# Side-chain changes in a minibinder against a bacterial 2Fe-2S protein

The target was a bacterial 2Fe-2S iron-sulfur cluster binding domain-containing protein.

Target sequence: MQRLRINGEQVAVEVRGAESLAAVLRDRVGLTGTKIACERGECGACTVLVEGRPTMSCIQPAALVAGEVETIEGLADEIRDLREEFADRGAFQCGFCTPGQLVRAAALLREEAARAGLDPDVVRHQMSGNICRCTGYQAIVAAVVDVAERRAGADA

Starting binder sequence: SLSPKEVARILIEMVRRIFENNRDRSPETIEYLYSDLFENPTPEGFPLIPKVGEEFLEIFRKYMKKGDSDKFWEYINSEEIEELFVEILSR

Backbone model:
């Protein structure tokens, strides 16, 4: 029996061998917002945050996780503006890649450098690990840049 | 709390699964995907286990450059490599 801290709550789960964090989240905890696609560290659909860092949960052994796990469900309030901007710009074509992209973008937007605004080329580079095969890539970058600017203006 | 041997076995099993899940790719593609990850881990925090991953990548390079791909897959799934890496990670 292992205790994981997920979205601010301690959850007791039985983790077996090298069972992935993605499998535990979906199958034992019931948090299905984390999507599984390639299972080989390529596509990023399974991205969650572990101690605030983007983590491909499909290749992360759950037994070795230390610290807070944040999934798309737990980030919902924090990323409402980002999710709305994705929708407004048509930054998605299927629902499979979008949760991982939003989680990755949430981490990027938390960085102190993002408070001064984000260069689109920096966003493109940082989001490259979560590239969707759909046609929304430039819209994704634009959405993240716009949200960063809006958050900076709101603090002013 | 997990012993170093238990941690090593978990890590080896996961890295073994990662390589198996990329079995359909060319050796050059596999090397590219994983060598860059271990040499230049992205700030996105893709937390592969560098020491175990590096050892598997070294073994992969050795067998694939000799054209011994079937022997690579046989070796990484053997108890011999598991025992070796458990010992390495326990020191």
């Amino acid at each position: 029996m292992q205790r994981l801290r997920i979205n601010g709550e301690q959850v007791a789960v039985e983790v077996r061998g090298a069972e992935s964090l993605a499998a535990v989240l979906r199958d034992r905890v019931g948090l299905t917002g984390t999507k599984i696609a390639c299972e080989r560290g390529e596509c990023g659909a399974c991205t969650v945050l572990v101690e605030g860092r983007p983590t491909m949960s499909c290749i992360q052994p759950a037994a070795l996780v230390a610290g807070e796990v944040e999934t798309i469900e737990g980030l919902a309030d924090e990323i409402r503006d980002l999710r709305e901007e994705f929708a407004d710009r048509g930054a998605f074509q299927c629902g499979f890649c979008t949760p991982g992209q939003l989680v990755r973008a949430a981490a990027l937007l938390r960085e102190e450098a993002a408070r001064a605004g984000l260069d689109p080329d920096v966003v493109r580079h940082q989001m490259s690990g979560n590239i969707c095969r759909c046609t929304g890539y430039q819209a994704i970058v634009a959405a993240v840049v716009d949200v960063a600017e809006r958050r900076a203006g709101a603090d002013a | 709390s997990l012993s170093p041997k238990e941690v090593a076995r978990i890590l080896i099993e996961m890295v073994r699964r990662i390589f198996e899940n990329n079995r359909d790719r060319s050796p050059e593609t596999i090397e590219y995907l994983y060598s860059d990850l271990f040499e230049n881990p992205t700030p996105e925090g893709f937390p592969l286990i560098p020491k175990v991953g590096e050892e598997f990548l070294e073994i992969f390079r050795k067998y694939m450059k000799k054209g011994d791909s079937d022997k690579f897959w046989e070796y990484i799934n053997s108890e011999e490599i598991e025992e070796l890496f458990v010992e390495i990670l326990s020191r």

All structures and all shifts in binding were predicted by computation, and none was checked by experiment.

(1) In the L33I+E44Q mutant, the predicted interaction with the target was greatly strengthened. In helix 2, Leu33 had made no stable contact, whereas the branched Ile33 lay against target Ile59. Loop residue Glu44 had formed a salt bridge with target Arg104, while neutral Gln44 only grazed target Ala66. The binder shifted, trading hydrogen bonds from Asn21 and Tyr34 for new ones from Asn22 to the backbone of target Arg40 and from the Asp36 backbone to target Gln60. The new seating may have outweighed the lost salt bridge. This mutant became the working design.

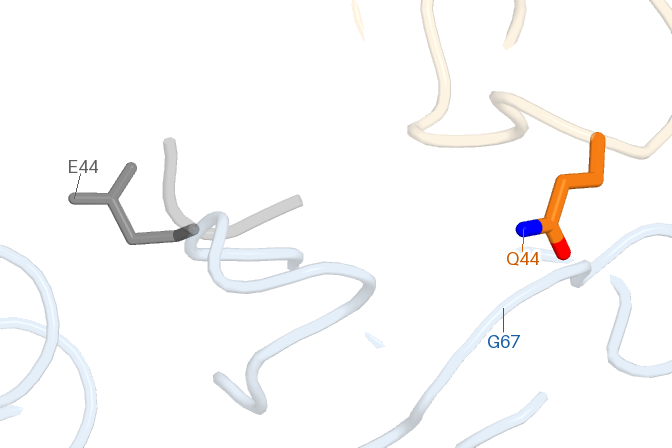
E44Q near target Gly67, with the old binder laid onto the new pose, the old side chain in gray, the new one in orange and the target in blue. The close-ups each come from a single predicted structure, whose polar contacts are dashed; the discussion ignores those that don't recur across predictions.

(2) Binding after L37A+P43K was predicted to be weaker. Alanine in helix 2 lost the contact that Leu37 had made with target Pro61. In the following loop, Pro43 had only brushed target Ala66, whereas Lys43 rested on target Met56. The pose moved, and binder Asn22 lost its hydrogen bond to target Arg40, while binder Arg25 stopped packing against target Arg40 and Glu42. Neither change was kept.

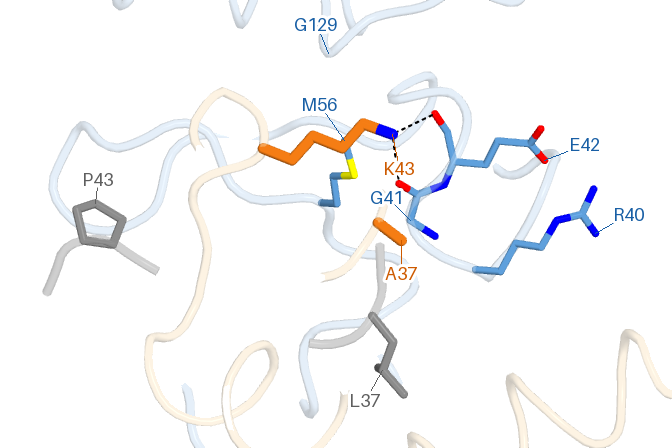
L37A+P43K with target Arg40, Gly41, Glu42 and Met56, the old binder laid onto the new pose.

(3) For L2K+I10M+D24M+N40E, the computed outcome against the working design was strongly negative. Lys2 preserved the contact with target Ala63. In helix 1, however, Ile10 had fitted against target Ala18, Pro61 and Leu64, and Met10 reached only target Ala63 and Leu64. Uncharged Met24 gave up the salt bridge to target Arg40, and Glu40 lost the hydrogen bond from Asn40 to target Gln60. Any of these losses could have contributed, and the mutant was dropped.

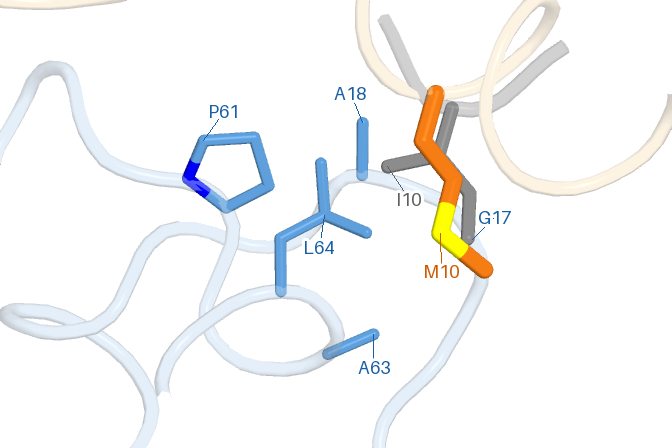
I10M among target Ala18, Pro61, Ala63 and Leu64.

(4) In the I10R+L11V mutant, the modelled interaction was greatly weakened. Ile10 and Leu11 had both pressed against target Leu64, but the mutant could not be placed reliably, so its contacts were unknown. A charged arginine probably suited this nonpolar patch poorly, and the shorter valine may have removed further packing. The working design was retained.

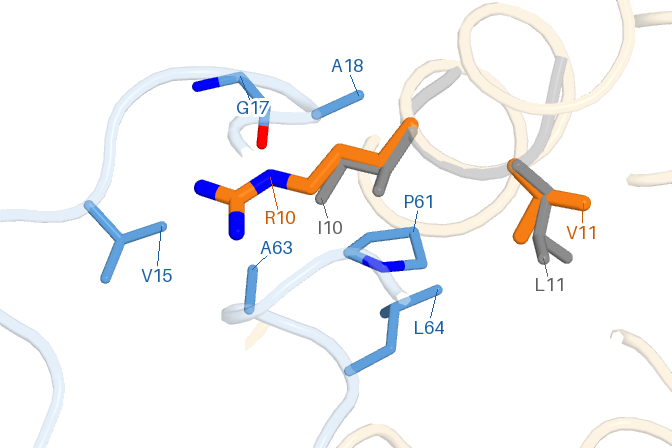
I10R+L11V laid onto the earlier design's pose, near target Ala18, Pro61 and Leu64.

(5) Predicted binding after L2F+I10G+L37T+N40Q was much weaker. Again no dependable pose emerged. Binder Ile10 and Leu37 had both covered target Pro61, so glycine and threonine plausibly removed needed hydrophobic surface, and glycine also tends to destabilize helices. The effects of replacing Leu2, which had met target Ala63, and Asn40, which had bonded to target Gln60, could not be separated. The mutant was discarded.

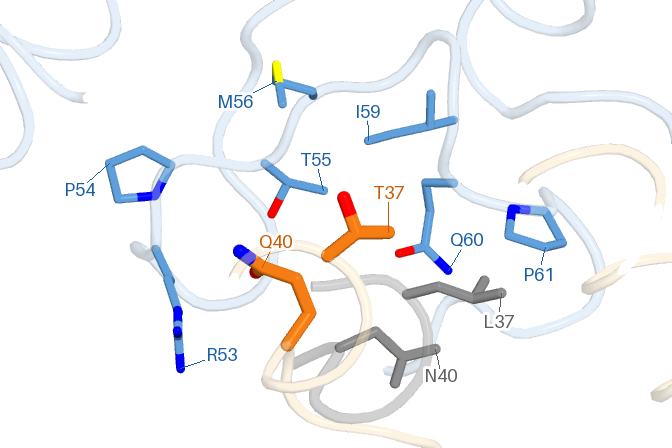
L37T+N40Q with target Thr55, Ile59, Gln60 and Pro61.

(6) The computed outcome of M14F+P41Q was essentially flat. In helix 1, Met14 had contacted target Ile59 and Pro61, and the larger Phe14 added target Ala18, Glu19, Ser20 and Gln60. Meanwhile, binder Ile10 lost target Ala18, and loop residue Gln41 exchanged the proline's packing against target Val50 for a slight touch on target Arg53. Gains and losses may have cancelled, and the working design stood.

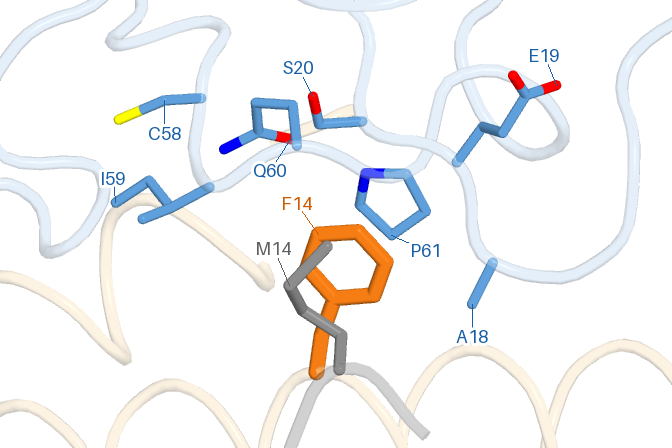
M14F beside target Ala18, Glu19, Ser20, Ile59, Gln60 and Pro61.

(7) In the P41A+T42D mutant, the predicted interaction was weakened. Ala41 no longer reached target Val50. Thr42 had skimmed target Leu64 and Ala66, and Asp42 skimmed target Arg53 and Ala66 without forming a salt bridge. Because mutant 6 had lost the same proline contact at no net cost, the charge at position 42 may have contributed, although Phe14 could have masked a loss earlier. Both changes were rejected.

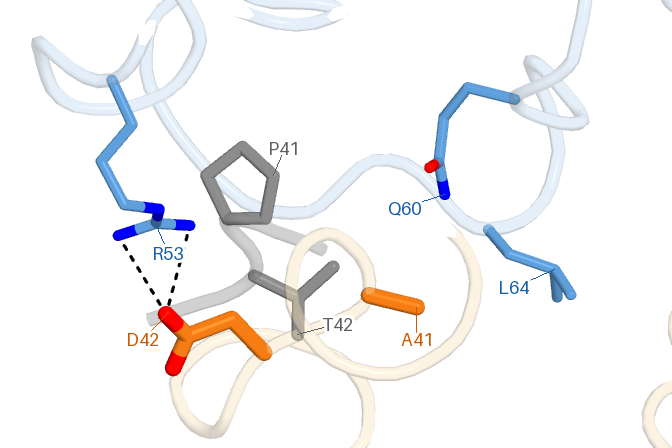
P41A+T42D near target Arg53, Gln60 and Leu64, the old binder laid onto the new pose.

(8) Binding after N21A+D36E+L37M+N40Q was predicted to be stronger. Ala21 and Glu36 kept the hydrogen bonds to target Arg40 and Gln60, respectively, which ran through the binder's backbone. Met37 gave up packing against target Pro61 and only grazed target Ile59 and Gln60. Where Asn40 had bonded to target Gln60, the longer Gln40 lay against that residue and bonded to target Thr55, and the backbone of binder Glu39 gained a bond to target Arg53. This closer fit to the target's strands may explain the gain, though no change was isolated. All four were carried into the working design.

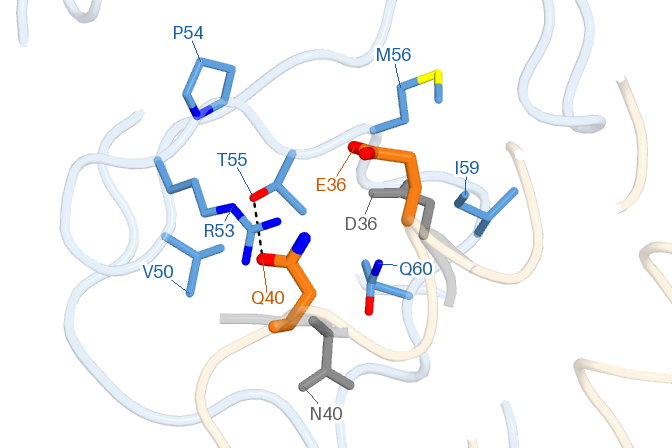
D36E+N40Q with target Arg53, Thr55, Ile59 and Gln60.

(9) For M14L+R17H+A21L+R25Q, the computed outcome against the new working design was strongly negative. Leu14 kept the methionine's contacts, and Leu21 added packing against target Arg40. Arg17, in helix 1, had donated a hydrogen bond to the backbone of target Ala18, which the shorter His17 did not reach. Gln25 only brushed target Arg40 and Glu42, where Arg25 had packed. Binder Ile33 also lost target Ile59, and binder Glu36 its backbone bond. The long arginines were plausibly missed, and the mutant was set aside.

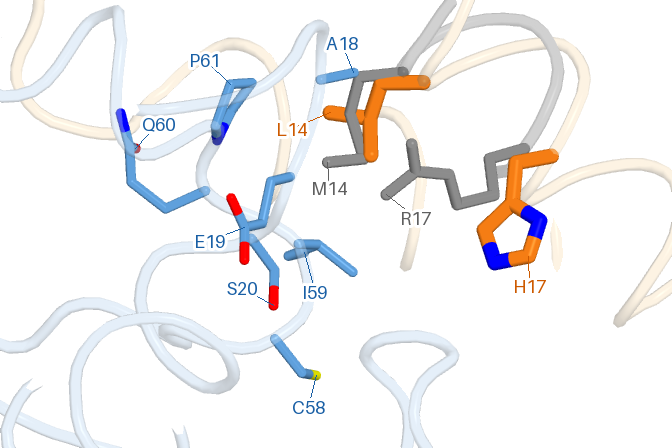
M14L+R17H near target Ala18, Ser20, Ile59 and Pro61.

(10) In the E20K+I33L+Q40G+E54R mutant, the modelled interaction was roughly preserved. Binder positions 20 and 54 made no lasting contact with either charge, and Leu33 met target Gly41 and Ile59 as Ile33 had. Gly40 lost the hydrogen bond to target Thr55, and nearby packing was redistributed, with binder Met37 gaining target Pro61 and binder Phe46 replacing Pro43 against target Leu64. The Gln40 bond thus appeared dispensable in this setting. The working design was unchanged.

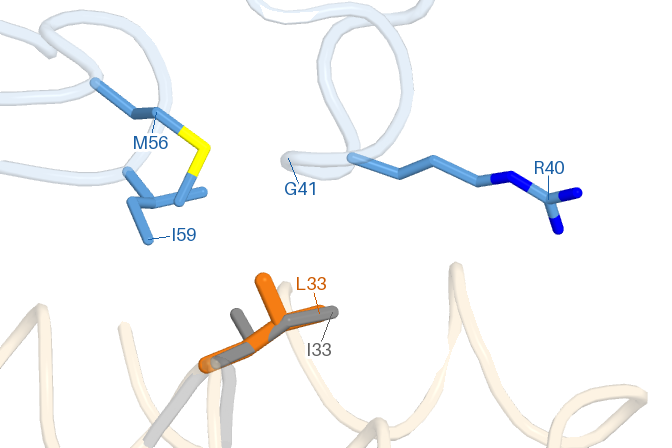
I33L beside target Arg40, Gly41, Met56 and Ile59.

(11) Predicted binding after V15A+G45E was about the same. Neither position 15 in helix 1 nor loop position 45 held a stable target contact before or after, which probably explained the tolerance. Binder Met14 picked up target Ser20 without evident benefit, and the changes were not adopted.

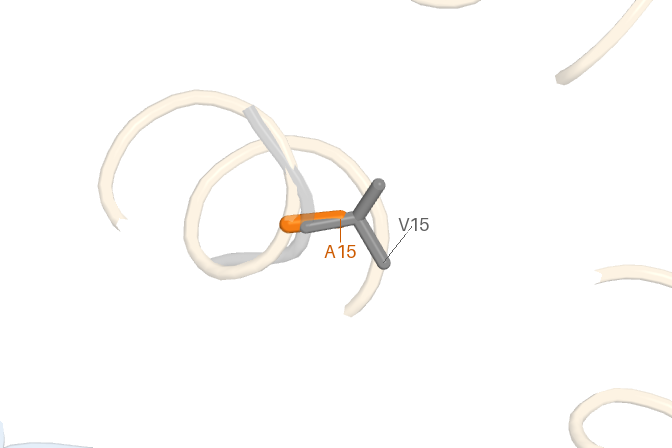
V15A, with no target residue close enough to be drawn.

(12) The computed effect of M14Q+D24G+I33Q+Q40T on binding was strongly negative. Gln14 retained the methionine's packing and added a hydrogen bond to the backbone of target Ile59. However, Gly24 lost the salt bridge to target Arg40, polar Gln33 left target Gly41 and Ile59 for target Glu42, and Thr40 lost the bond to target Thr55. Hydrogen bonds from binder Asn22 and Glu39 also disappeared. The added bond evidently could not offset such widespread losses, and the mutant was dropped.

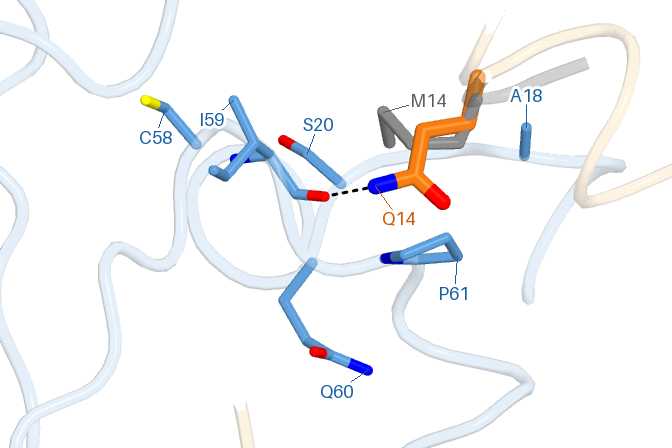
M14Q among target Ala18, Ser20, Ile59 and Pro61.

(13) In the T29H+I33L mutant, the predicted interaction was largely preserved. Position 29 in helix 2 stayed clear of the target, and Leu33 again matched the isoleucine's contacts with target Gly41 and Ile59. Either isomer seemed adequate in this pose, which cautioned against crediting the gain in mutant 1 to I33L alone. Neither change was carried forward.

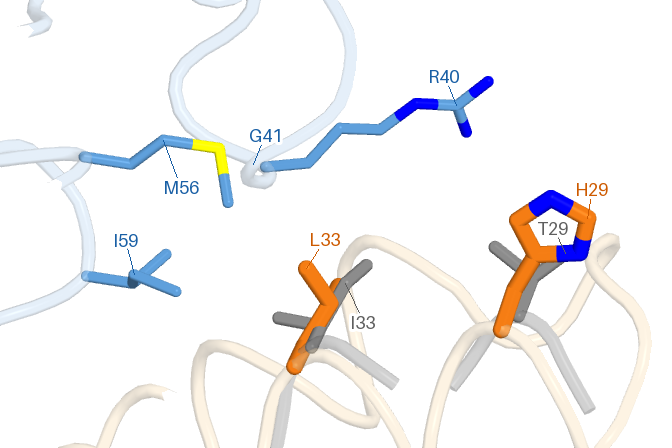
T29H+I33L with target Arg40, Gly41, Met56 and Ile59.

(14) Binding after R17M+R25Y+I33V+P43D was predicted to be much weaker. Tyr25 kept the arginine's packing against target Arg40 and Glu42 and hydrogen-bonded to both. Against this, Met17 could not replace the bond to target Ala18, and the smaller Val33 met target Arg40 and Gly41 but lost target Ile59. Asp43 exchanged the proline's contact with target Leu64 for a probably repulsive position near target Glu51, and binder Glu36 lost its backbone bond. The working design was retained.

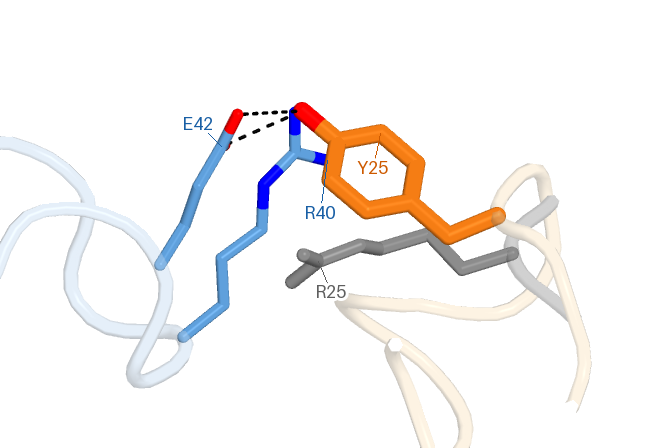
R25Y beside target Arg40 and Glu42.

(15) For E13M+D24Y+I33N+P43I, the computed outcome was strongly negative. Met13 in helix 1 added target Gly17 to the existing contact with target Ala18, and Ile43 still met target Leu64. Tyr24 lost the salt bridge, while Asn33 bonded to the backbone of target Arg40 but left target Ile59. Backbone bonds from binder Ala21 and Glu39 were also lost. As in mutant 12, removing both the charge at position 24 and the hydrophobic side chain at position 33 was a likely cause. Nothing was kept.

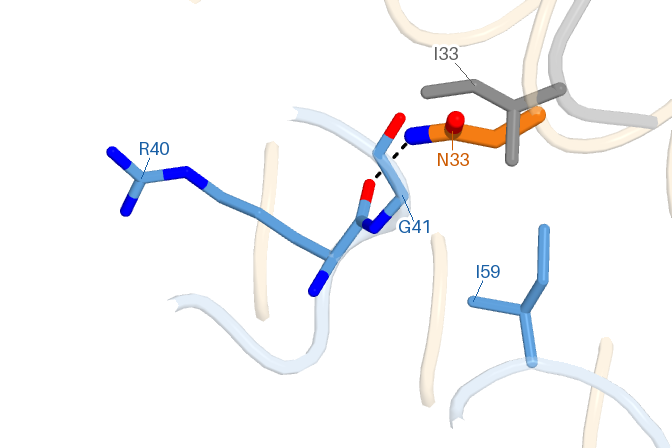
I33N beside target Arg40, Gly41 and Ile59.

(16) In the M14Q+M37L+Q40T+Y63F mutant, the modelled interaction was weakened. Gln14 bonded to the backbone of target Ile59, but both it and binder Ile18 ceased to pack against that residue. Leu37 regained target Pro61 and made a backbone bond to target Gln60. Thr40 touched target Thr55 without the glutamine's hydrogen bond, and binder Pro41 lost target Val50 and Glu51. Binder position 63 remained outside the interface. Reduced nonpolar packing may have outweighed the new bonds, and the mutant was rejected.

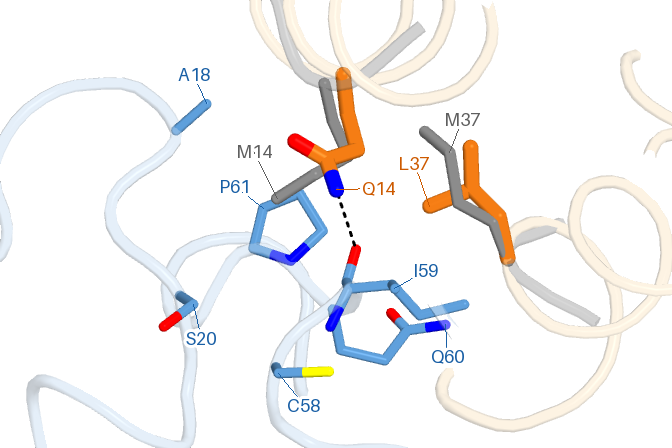
M14Q+M37L near target Ile59, Gln60 and Pro61.

(17) Predicted binding after I10Y+P43Y was much weaker. Tyr10 kept target Ala18 and Leu64 and spread to target Gly17 and Ala63, but lost target Pro61, as Met10 had. Tyr43 remained against target Leu64 and added a hydrogen bond to target Gln60. Binder Glu36 and Glu39 lost their backbone bonds, and binder Pro41 lost target Val50, suggesting that the bulky rings disturbed the surrounding fit. The working design stood.

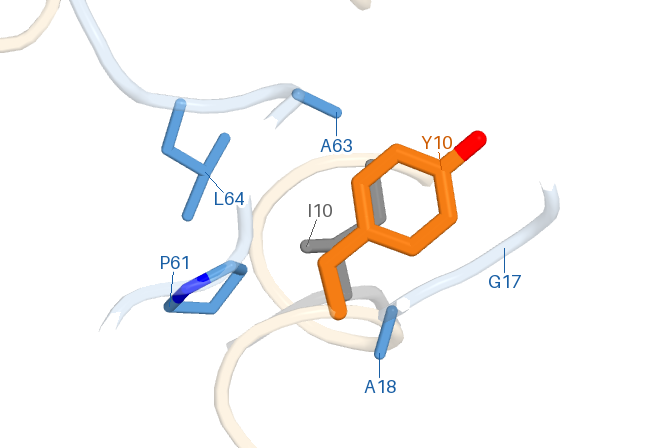
I10Y among target Gly17, Ala18, Pro61, Ala63 and Leu64.

(18) The computed outcome of E39G+G45E was about flat. Gly39 kept the hydrogen bond that Glu39 had made to target Arg53, as expected of a bond from the backbone, and position 45 again had no stable contact. Binder Pro43 gained target Ala66 with no evident benefit, and the changes were not adopted.

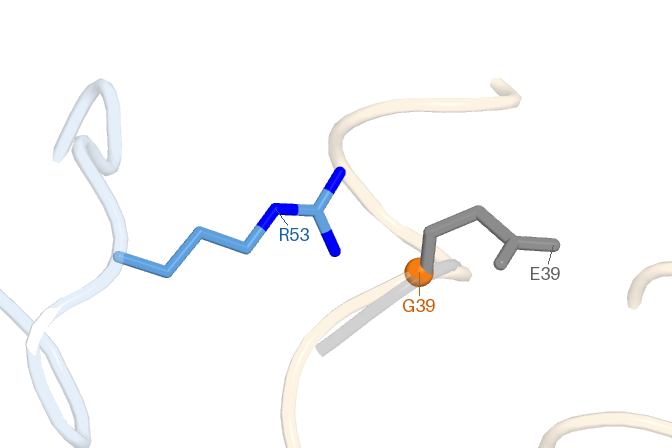
E39G beside target Arg53.

The best design overall was mutant 8, which carried N21A+L33I+D36E+L37M+N40Q+E44Q relative to the start. It was predicted to bind far better than the starting design, and its interface was modelled with confidence.

Final binder sequence: SLSPKEVARILIEMVRRIFEANRDRSPETIEYIYSEMFEQPTPQGFPLIPKVGEEFLEIFRKYMKKGDSDKFWEYINSEEIEELFVEILSR

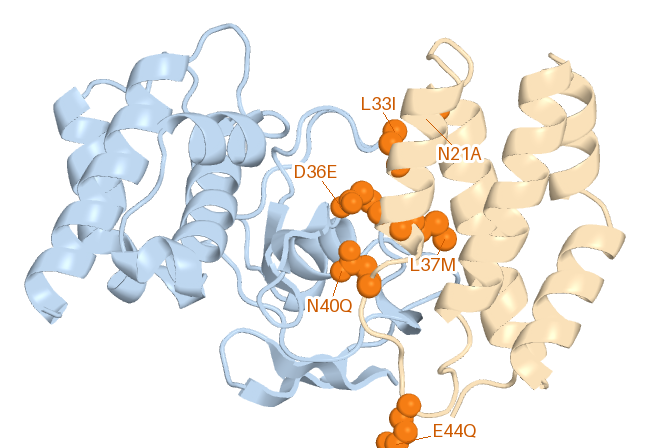
The final complex, with the target in pale blue, the binder in pale orange and the side chains that differ from the start as orange spheres.

The predictions favored a binder that covered target Ile59, Pro61 and Leu64 with nonpolar side chains, supplied by Val7, Ile10, Leu11, Met14 and Ile18 in helix 1, isoleucine or leucine at position 33, and Pro43 in the loop. Around this patch, they favored Arg17 reaching the backbone of target Ala18, and Asn22, the acidic Asp24 and Arg25 gathered at target Arg40. Gln40 bonded to target Thr55 in the best design, although glycine was tolerated there in one combination. Binder positions 21, 36 and 39 bonded through their backbones and accepted other side chains.

The predictions disfavored every mutant that replaced binder Ile10, Arg17, Asp24, Arg25 or Pro43, put glutamine at position 14, or made position 33 polar or smaller. These changes always came with others, so their individual costs remained inferences. Extra hydrogen bonds or aromatic bulk did not improve predicted binding in mutants that also gave up the packing of Ile10 or Ile33, or the salt bridge to target Arg40.